User: The target is an RNA-binding protein from Pseudomonadota.

Target sequence: MKRKFLALSIVAPSGQRIAQGMKTLEVRSWHPEQLPLKDLLLVENKNFLNHDADEEQGVAVALVDVESVHVWQRNEVEAACASYWAEGYFAWQLSNVRPIKNRVEVPAKRKIYLIEMDHA

Starting nanobody sequence: QLQLVETGGGLVKPGGSLRLSCVVSGFTISDYTMAWVRQAPGKELEWVSDIYPDTGYAYYADSVKGRFTISTDNAKNTLYLQMSSLKPEDTAVYYCARLPDNVDDPRDYWGQGTQVTVSS

Computed backbone of the complex, before any changes:
């Protein structure tokens, strides 16, 4: 049965790090207006997408909730699995991580987008 | 071809005002987080302000809060920094920048900068 999901693309290996509980913060220069977000589908892809029309195949790796967003802090580099810290970014607090075990290929797109996917 | 061109710098007395402009071509500024960054003589780069595409939220370094205002004119594809109550410490080259959506994306785009000098 296909269901509609809000989805976020994330470049490998960050999606797997979230699914495994290693990465607890997602760091973007932007954030959703309405929080919390429930059942956000993480779609892992290969390349950073730069334009609204950019799209490539990705793999659904997890469902998460986004509890809250805060200004990213210097002491949060490890939680974000980042190699450096910079000003101007938001940390998205992830929770309720539900890994997707079966390989499901879905499109990866920029920002938050709507997707249909078979999910039991 | 991406271009970011800053103008509006100059010499101003303490307490004075300037408006910086950044005219952008090659991309639509409302699709990206846009920033002002400055570098004082002999100092490291300092983030000044961001503006976010989804909401138009503006964010400021503590050193400029209440004195500087970031804004855009999307019809002209132009970013602005209105500076008031200028101090000698604000003397710097000011750069317009496009931030990547994701902190892990190494692709920043910067202009050539405009000099602001605050002196008696």
């Amino acid at each position: 049965m296909k269901r509609k999901f809000l989805a976020l693309s994330i470049v490998a290996p960050s999606g797997q790090r979230i699914a495994q509980g290693m990465k607890t913060l997602e760091v973007r220069s932007w954030h959703p207006e309405q929080l919390p977000l429930k059942d956000l589908l993480l779609v892992e892809n290969k390349n950073f997408l730069n334009h609204d029309a950019d799209e490539e195949q990705g793999v659904a790796v997890a469902l998460v909730d986004v509890e809250s967003v805060h200004v990213w802090q210097r002491n949060e580099v490890e939680a974000a699995c980042a190699s450096y810290w910079a000003e101007g970014y938001f940390a998205w607090q992830l929770s309720n991580v539900r890994p997707i075990k079966n390989r499901v290929e879905v499109p990866a797109k920029r920002k938050i987008y709507l997707i249909e996917m078979d999910h039991a | 071809q991406l271009q970011l061109v800053e103008t509006g710098g100059g010499l101003v007395k303490p307490g004075g005002s300037l408006r910086l402009s950044c005219v952008v071509s090659g991309f639509t500024i409302s699709d990206y987080t846009m920033a002002w960054v400055r570098q004082a003589p002999g100092k490291e780069l300092e983030w000044v302000s961001d503006i976010y595409p989804d909401t138009g939220y503006a964010y400021y370094a503590d050193s400029v809060k209440g004195r500087f205002t970031i804004s855009t004119d999307n019809a002209k594809n132009t970013l602005y920094l209105q500076m008031s109550s200028l101090k000698p410490e604000d003397t710097a080259v000011y750069y317009c920048a496009r931030l990547p959506d994701n902190v892990d994306d190494p692709r920043d785009y910067w202009g050539q900068g405009t000099q602001v000098t605050v002196s008696s």

All structures and binding outcomes here are computed, not measured. What do D104E and D105L in CDR3 do?

Advisor: Predicted binding is greatly reduced. In the starting design, both aspartates rest against the target's Phe48. The variant cannot be placed reliably on the target, so its contacts are unknown, and the start remains the incumbent.

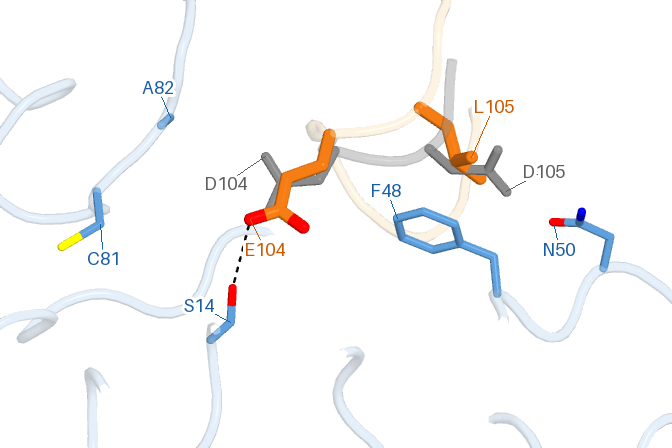
D104E and D105L are shown with target Ser14, Phe48 and Asn50, with old side chains gray, new ones orange and target residues blue. In every panel, a dashed line is a polar contact in that particular model; the text goes by what most predictions agree on, which may be fewer bonds.

User: What about D54E in CDR2 with L99R in CDR3?

Advisor: This variant is a poorer predicted binder. Arg99 trades leucine's contact with target Ser29 for a hydrogen bond to the target's Glu87 backbone, and binder Thr33 loses part of its hold on Ser29. The longer Glu54 also brings its negative charge near target Glu33. Either mutation could be responsible.

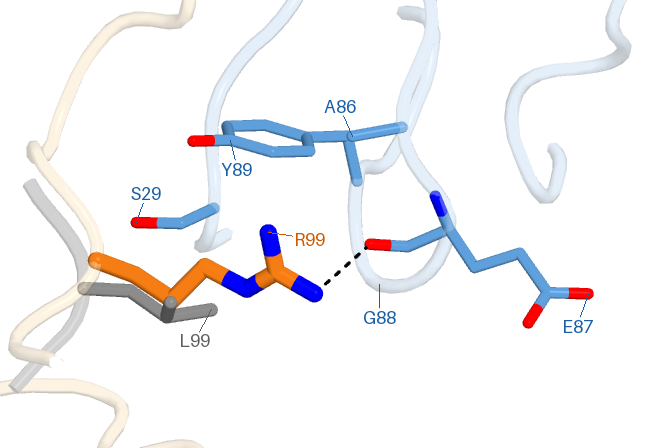
L99R is shown with target Ser29, Glu87 and Gly88.

User: And P100G with N102S, both in CDR3?

Advisor: The modelled interface deteriorates sharply. The backbone hydrogen bond from position 100 moves from target Ser29 to Tyr89. Ser102 still touches target Arg28 but lacks asparagine's bond to Glu26 and contact with Phe48. This pair alone cannot show which change matters.

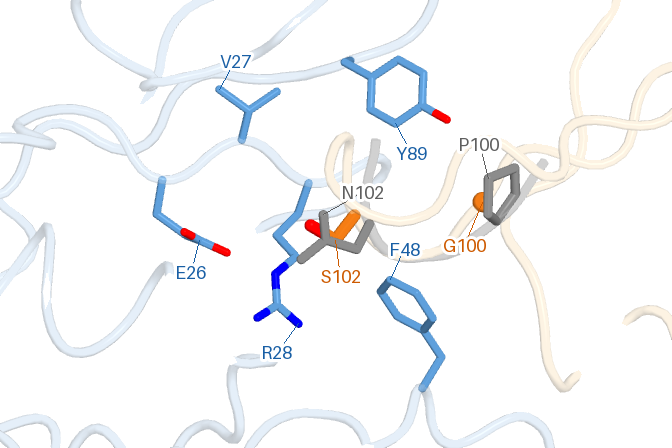
P100G and N102S appear with target Glu26, Arg28, Phe48 and Tyr89.

User: How do D104I and R107N in CDR3 fare?

Advisor: The predicted effect is strongly negative. They replace an aspartate lying against target Phe48 and an arginine bonded to target Asn50. No dependable binding geometry emerges, so the cause stays open.

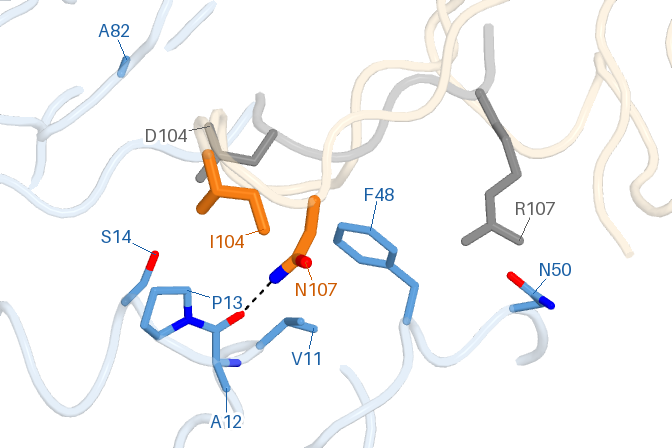
D104I and R107N are drawn with target Ser14, Phe48 and Asn50.

User: What does D105I do alone?

Advisor: It is predicted to weaken binding greatly. Asp105 sits against target Phe48, and although isoleucine might seem a natural partner for an aromatic ring, the variant has no trustworthy placement. The loop may need aspartate's charge or shape here.

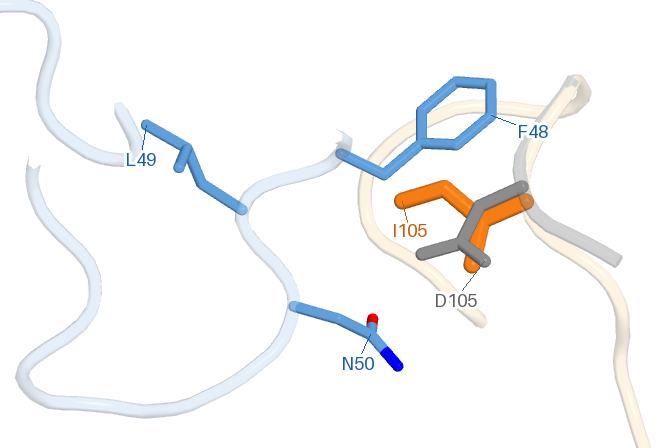
D105I is shown with target Phe48, Leu49 and Asn50.

User: What about L99E and P100L in CDR3?

Advisor: This is a far poorer predicted binder. Both original residues engage target Ser29, Leu99 through packing and Pro100 through its backbone. The new complex is too uncertain to reveal what their replacements do.

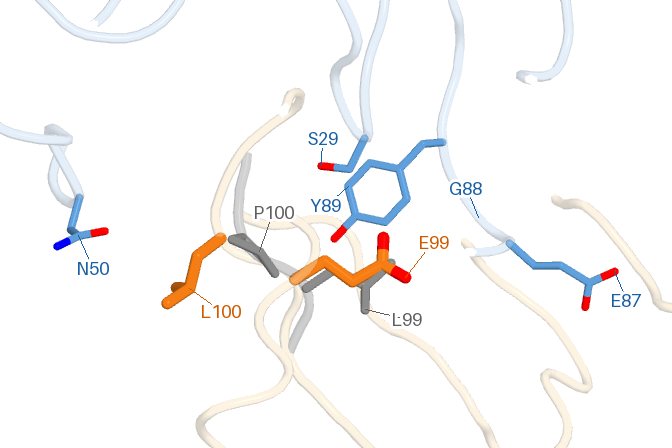
L99E and P100L are overlaid on the incumbent's pose, with target Ser29, Glu87 and Tyr89.

User: And D31W in CDR1 with D101E in CDR3?

Advisor: Predicted binding is severely reduced. In the incumbent, Asp31 bonds through its backbone to target Arg110, while Asp101 forms a salt bridge with that arginine and contacts target Ser29 and Trp30. The variant's position is unresolved, and neither mutation can be singled out.

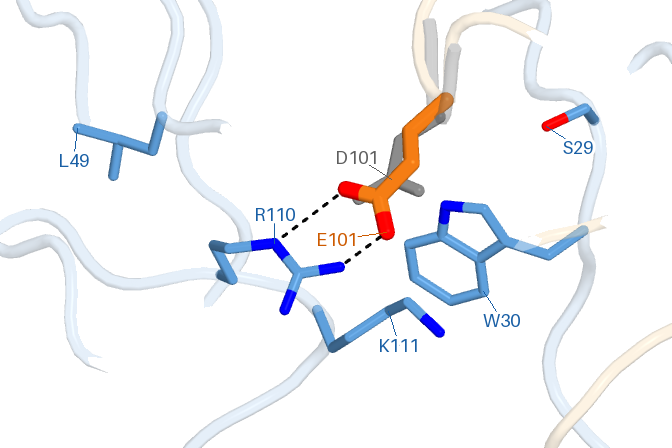
D101E appears with target Ser29, Trp30 and Arg110.

User: What happens with T33L in CDR1 and Y52M in CDR2?

Advisor: The modelled interface deteriorates. Leucine lacks threonine's hydroxyl, loses the hydrogen bonds to target Ser29, and meets target Gly88 and Tyr89 instead. Met52 gives up tyrosine's contact with target Trp30, and the nanobody shifts. Both losses may contribute.

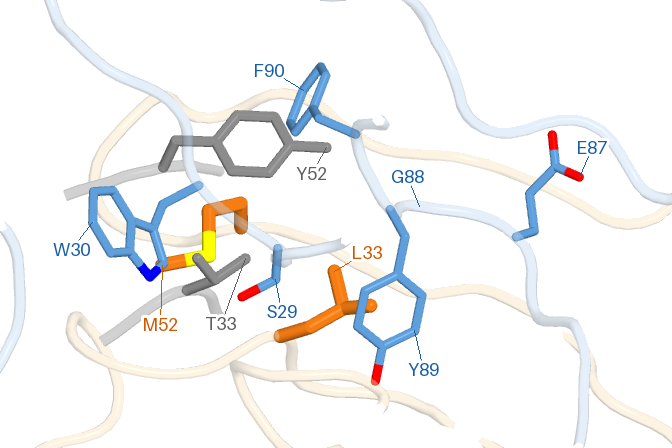
T33L and Y52M are shown with target Ser29, Trp30, Gly88 and Tyr89.

User: How does P100G fare by itself?

Advisor: Its predicted effect is strongly negative. The backbone bond to target Ser29 survives, but binder Tyr57, Asn102 and Arg107 lose contacts with target His31, Phe48 and Asn50, respectively. Proline's rigid ring probably maintains a loop shape that flexible glycine cannot.

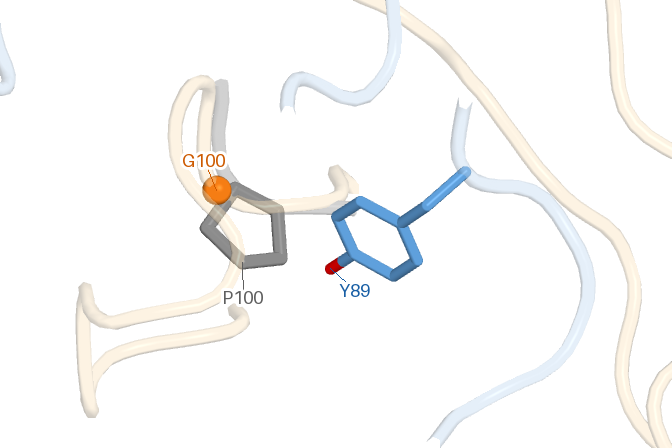
P100G is drawn with target Tyr89.

User: What about D31S in CDR1?

Advisor: Predicted binding is improved, and this variant becomes the incumbent. Asp31 puts a negative charge beside target Asp52, whereas neutral serine hydrogen-bonds to it. Its backbone keeps the bond to target Arg110 and adds one to Lys111. Exchanging repulsion for hydrogen bonding is the likely benefit.

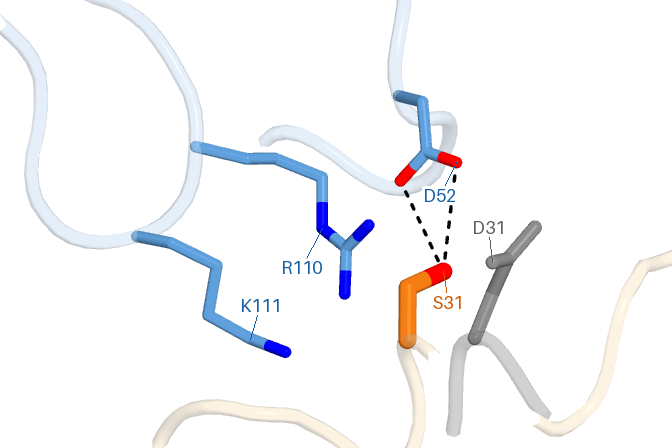
D31S is shown with target Asp52, Arg110 and Lys111.

User: And S31I together with D54E?

Advisor: The pair is predicted to weaken binding. Ile31 touches target Asp52 but cannot offer it a hydroxyl, and the backbone bond to target Lys111 disappears. Position 54 has no lasting contact either way, which suggests that isoleucine suits this charged patch poorly.

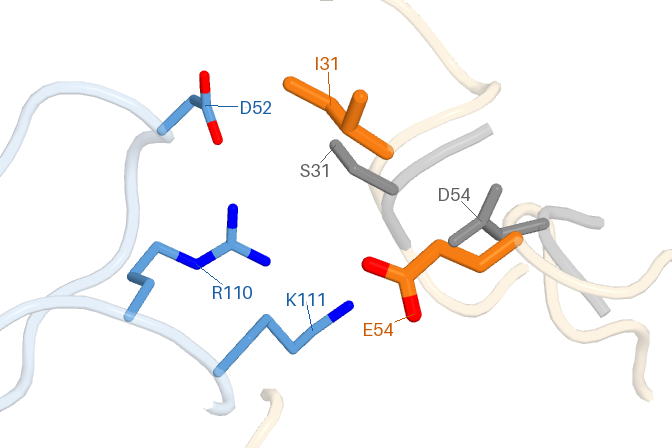
S31I and D54E appear with target Asp52, Arg110 and Lys111.

User: What about D54E with N102S?

Advisor: This is a better predicted binder, so both mutations join the incumbent. Glu54 makes no consistent target contact. The smaller Ser102 keeps target Arg28 but gives up Glu26 and Phe48. Elsewhere, binder Arg98 gains a hydrogen bond to the target's Asn50 backbone and binder Asp104 gains one to target Ser14, while binder Arg107 loses one to the Phe48 backbone. CDR3 may settle more favorably, though neither mutation is isolated.

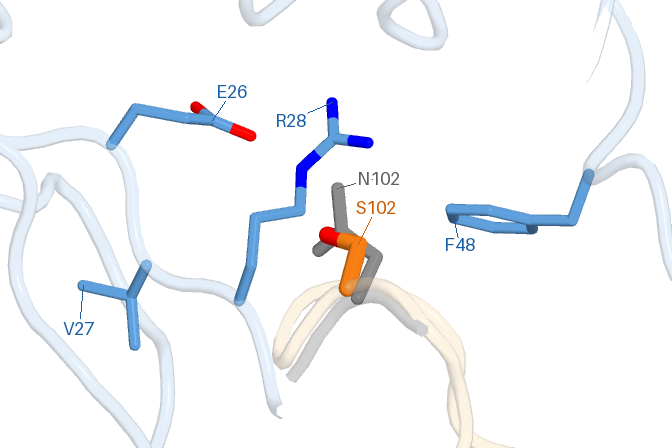
N102S is drawn with target Glu26, Arg28 and Phe48.

User: How do D101E and P106M in CDR3 compare?

Advisor: Predicted binding is reduced. Glu101 retains aspartate's salt bridges to target Arg110 and Lys111, and Met106 reaches target Tyr84, whereas proline only grazes target Phe48. These contacts do not explain the decline.

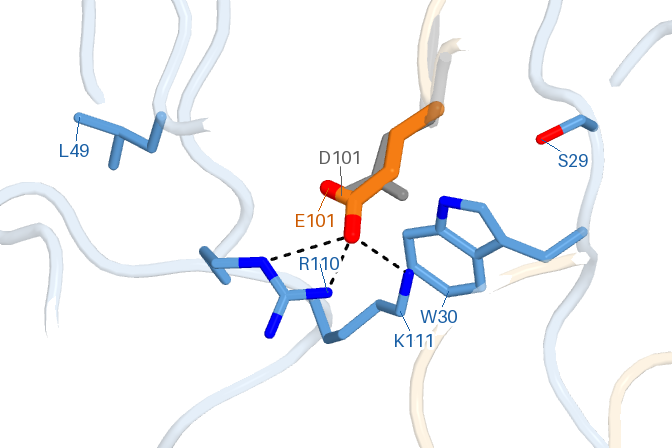
D101E is shown with target Ser29, Trp30, Arg110 and Lys111.

User: What do Y52T and Y57F in CDR2 do?

Advisor: Predicted binding is essentially unchanged, and the incumbent stays. Thr52 touches target Phe90 in place of Trp30 and Lys111, while binder Pro53 picks up Trp30, perhaps compensating. Phe57 keeps the contact with target His31, which apparently needs no hydroxyl.

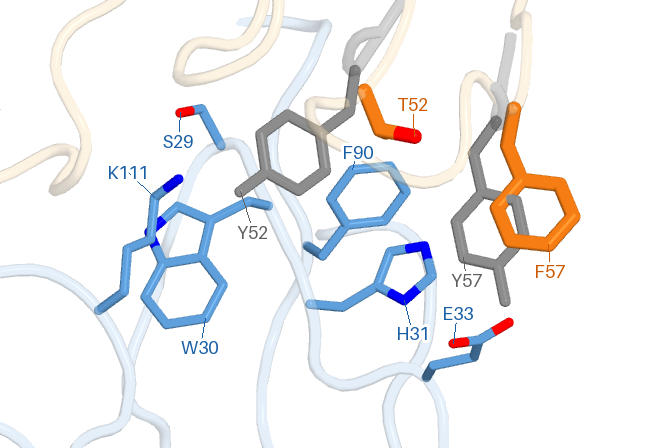
Y52T and Y57F appear with target Trp30, His31, Phe90 and Lys111.

User: And R107T with D108V, at the end of CDR3?

Advisor: The modelled interface improves, making this the incumbent. Arg107 only brushes target Phe48 and Asn50 by now, and neither Asp108 nor the replacements contact the target consistently. The new hydrogen bonds arise in CDR1, from binder Thr28 to target Asp52 and from binder Ser31 to target Arg110, while binder Asp101 loses contact with target Trp30. The benefit seems indirect and cannot be assigned to one mutation.

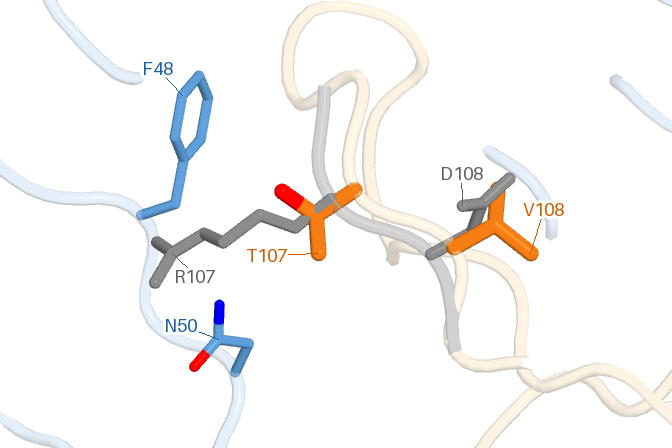
R107T and D108V are drawn with target Phe48 and Asn50.

User: What about F27M in CDR1 with V103Y in CDR3?

Advisor: The predicted effect is negative. Val103 nestles among target Val27, Trp72, Tyr84 and Tyr89. Tyrosine keeps these neighbors and adds Ala82 but loses the backbone pairing with Val27, possibly through its bulk. Met27 drops phenylalanine's faint contact with target Asp52, and binder Thr28 loses its bonds there too, so either mutation may be at fault.

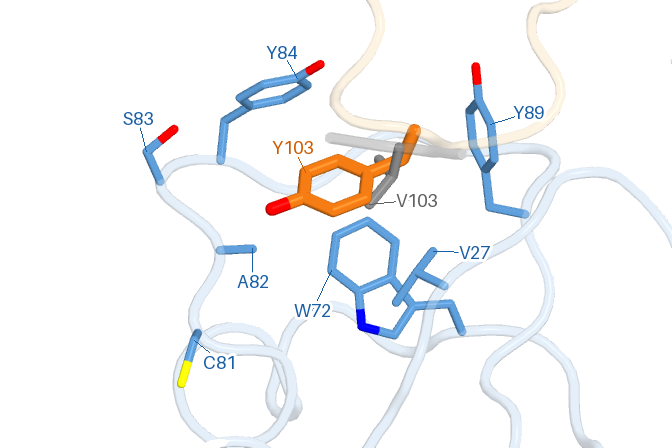
V103Y is shown with target Val27, Trp72, Ala82, Tyr84 and Tyr89.

User: Which design ranks highest overall?

Advisor: The variant carrying D31S, D54E, N102S, R107T and D108V, a far better predicted binder than the start, with a confidently modelled interface.

Its sequence: QLQLVETGGGLVKPGGSLRLSCVVSGFTISSYTMAWVRQAPGKELEWVSDIYPETGYAYYADSVKGRFTISTDNAKNTLYLQMSSLKPEDTAVYYCARLPDSVDDPTVYWGQGTQVTVSS

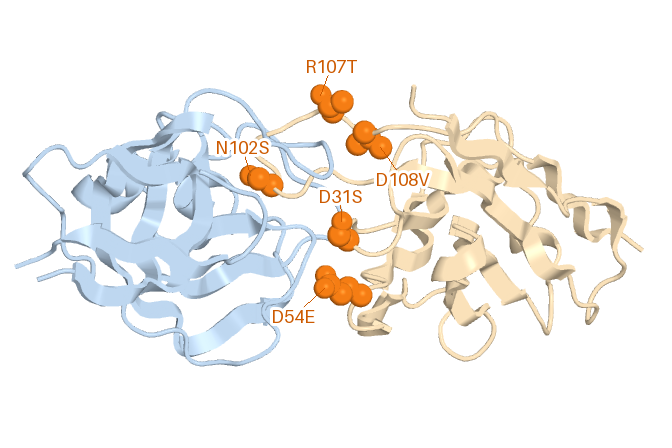
The whole complex shows the target in pale blue and the binder in pale orange, with side chains that differ from the start as orange spheres.

User: What does this target want from a binder?

Advisor: The predictions favor a CDR3 that pairs its backbone with target Val27 and Ser29. That loop does best with rigid Pro100, acidic Asp101 facing target Arg110 and Lys111, compact hydrophobic Val103 among the target's aromatic rings, and Asp104 and Asp105 beside target Phe48. Serine at binder position 102 and uncharged residues at 107 and 108 are favored, though only as parts of paired mutations.

In CDR1, the predictions favor small hydroxyl-bearing side chains: Thr28 and Ser31 at the target's Asp52 and Arg110 patch, and Thr33 at target Ser29. The binder's aromatic Trp47, Tyr52, Tyr57 and Tyr59 supply further packing, with some latitude at 52 and 57.

They argue against a negative charge at binder position 31, glycine at 100 and isoleucine at 105. Less certainly, because the evidence comes from pairs, they also disfavor large hydrophobic residues at 31 or 33, a charge at 99, and bigger side chains at 101 or 103.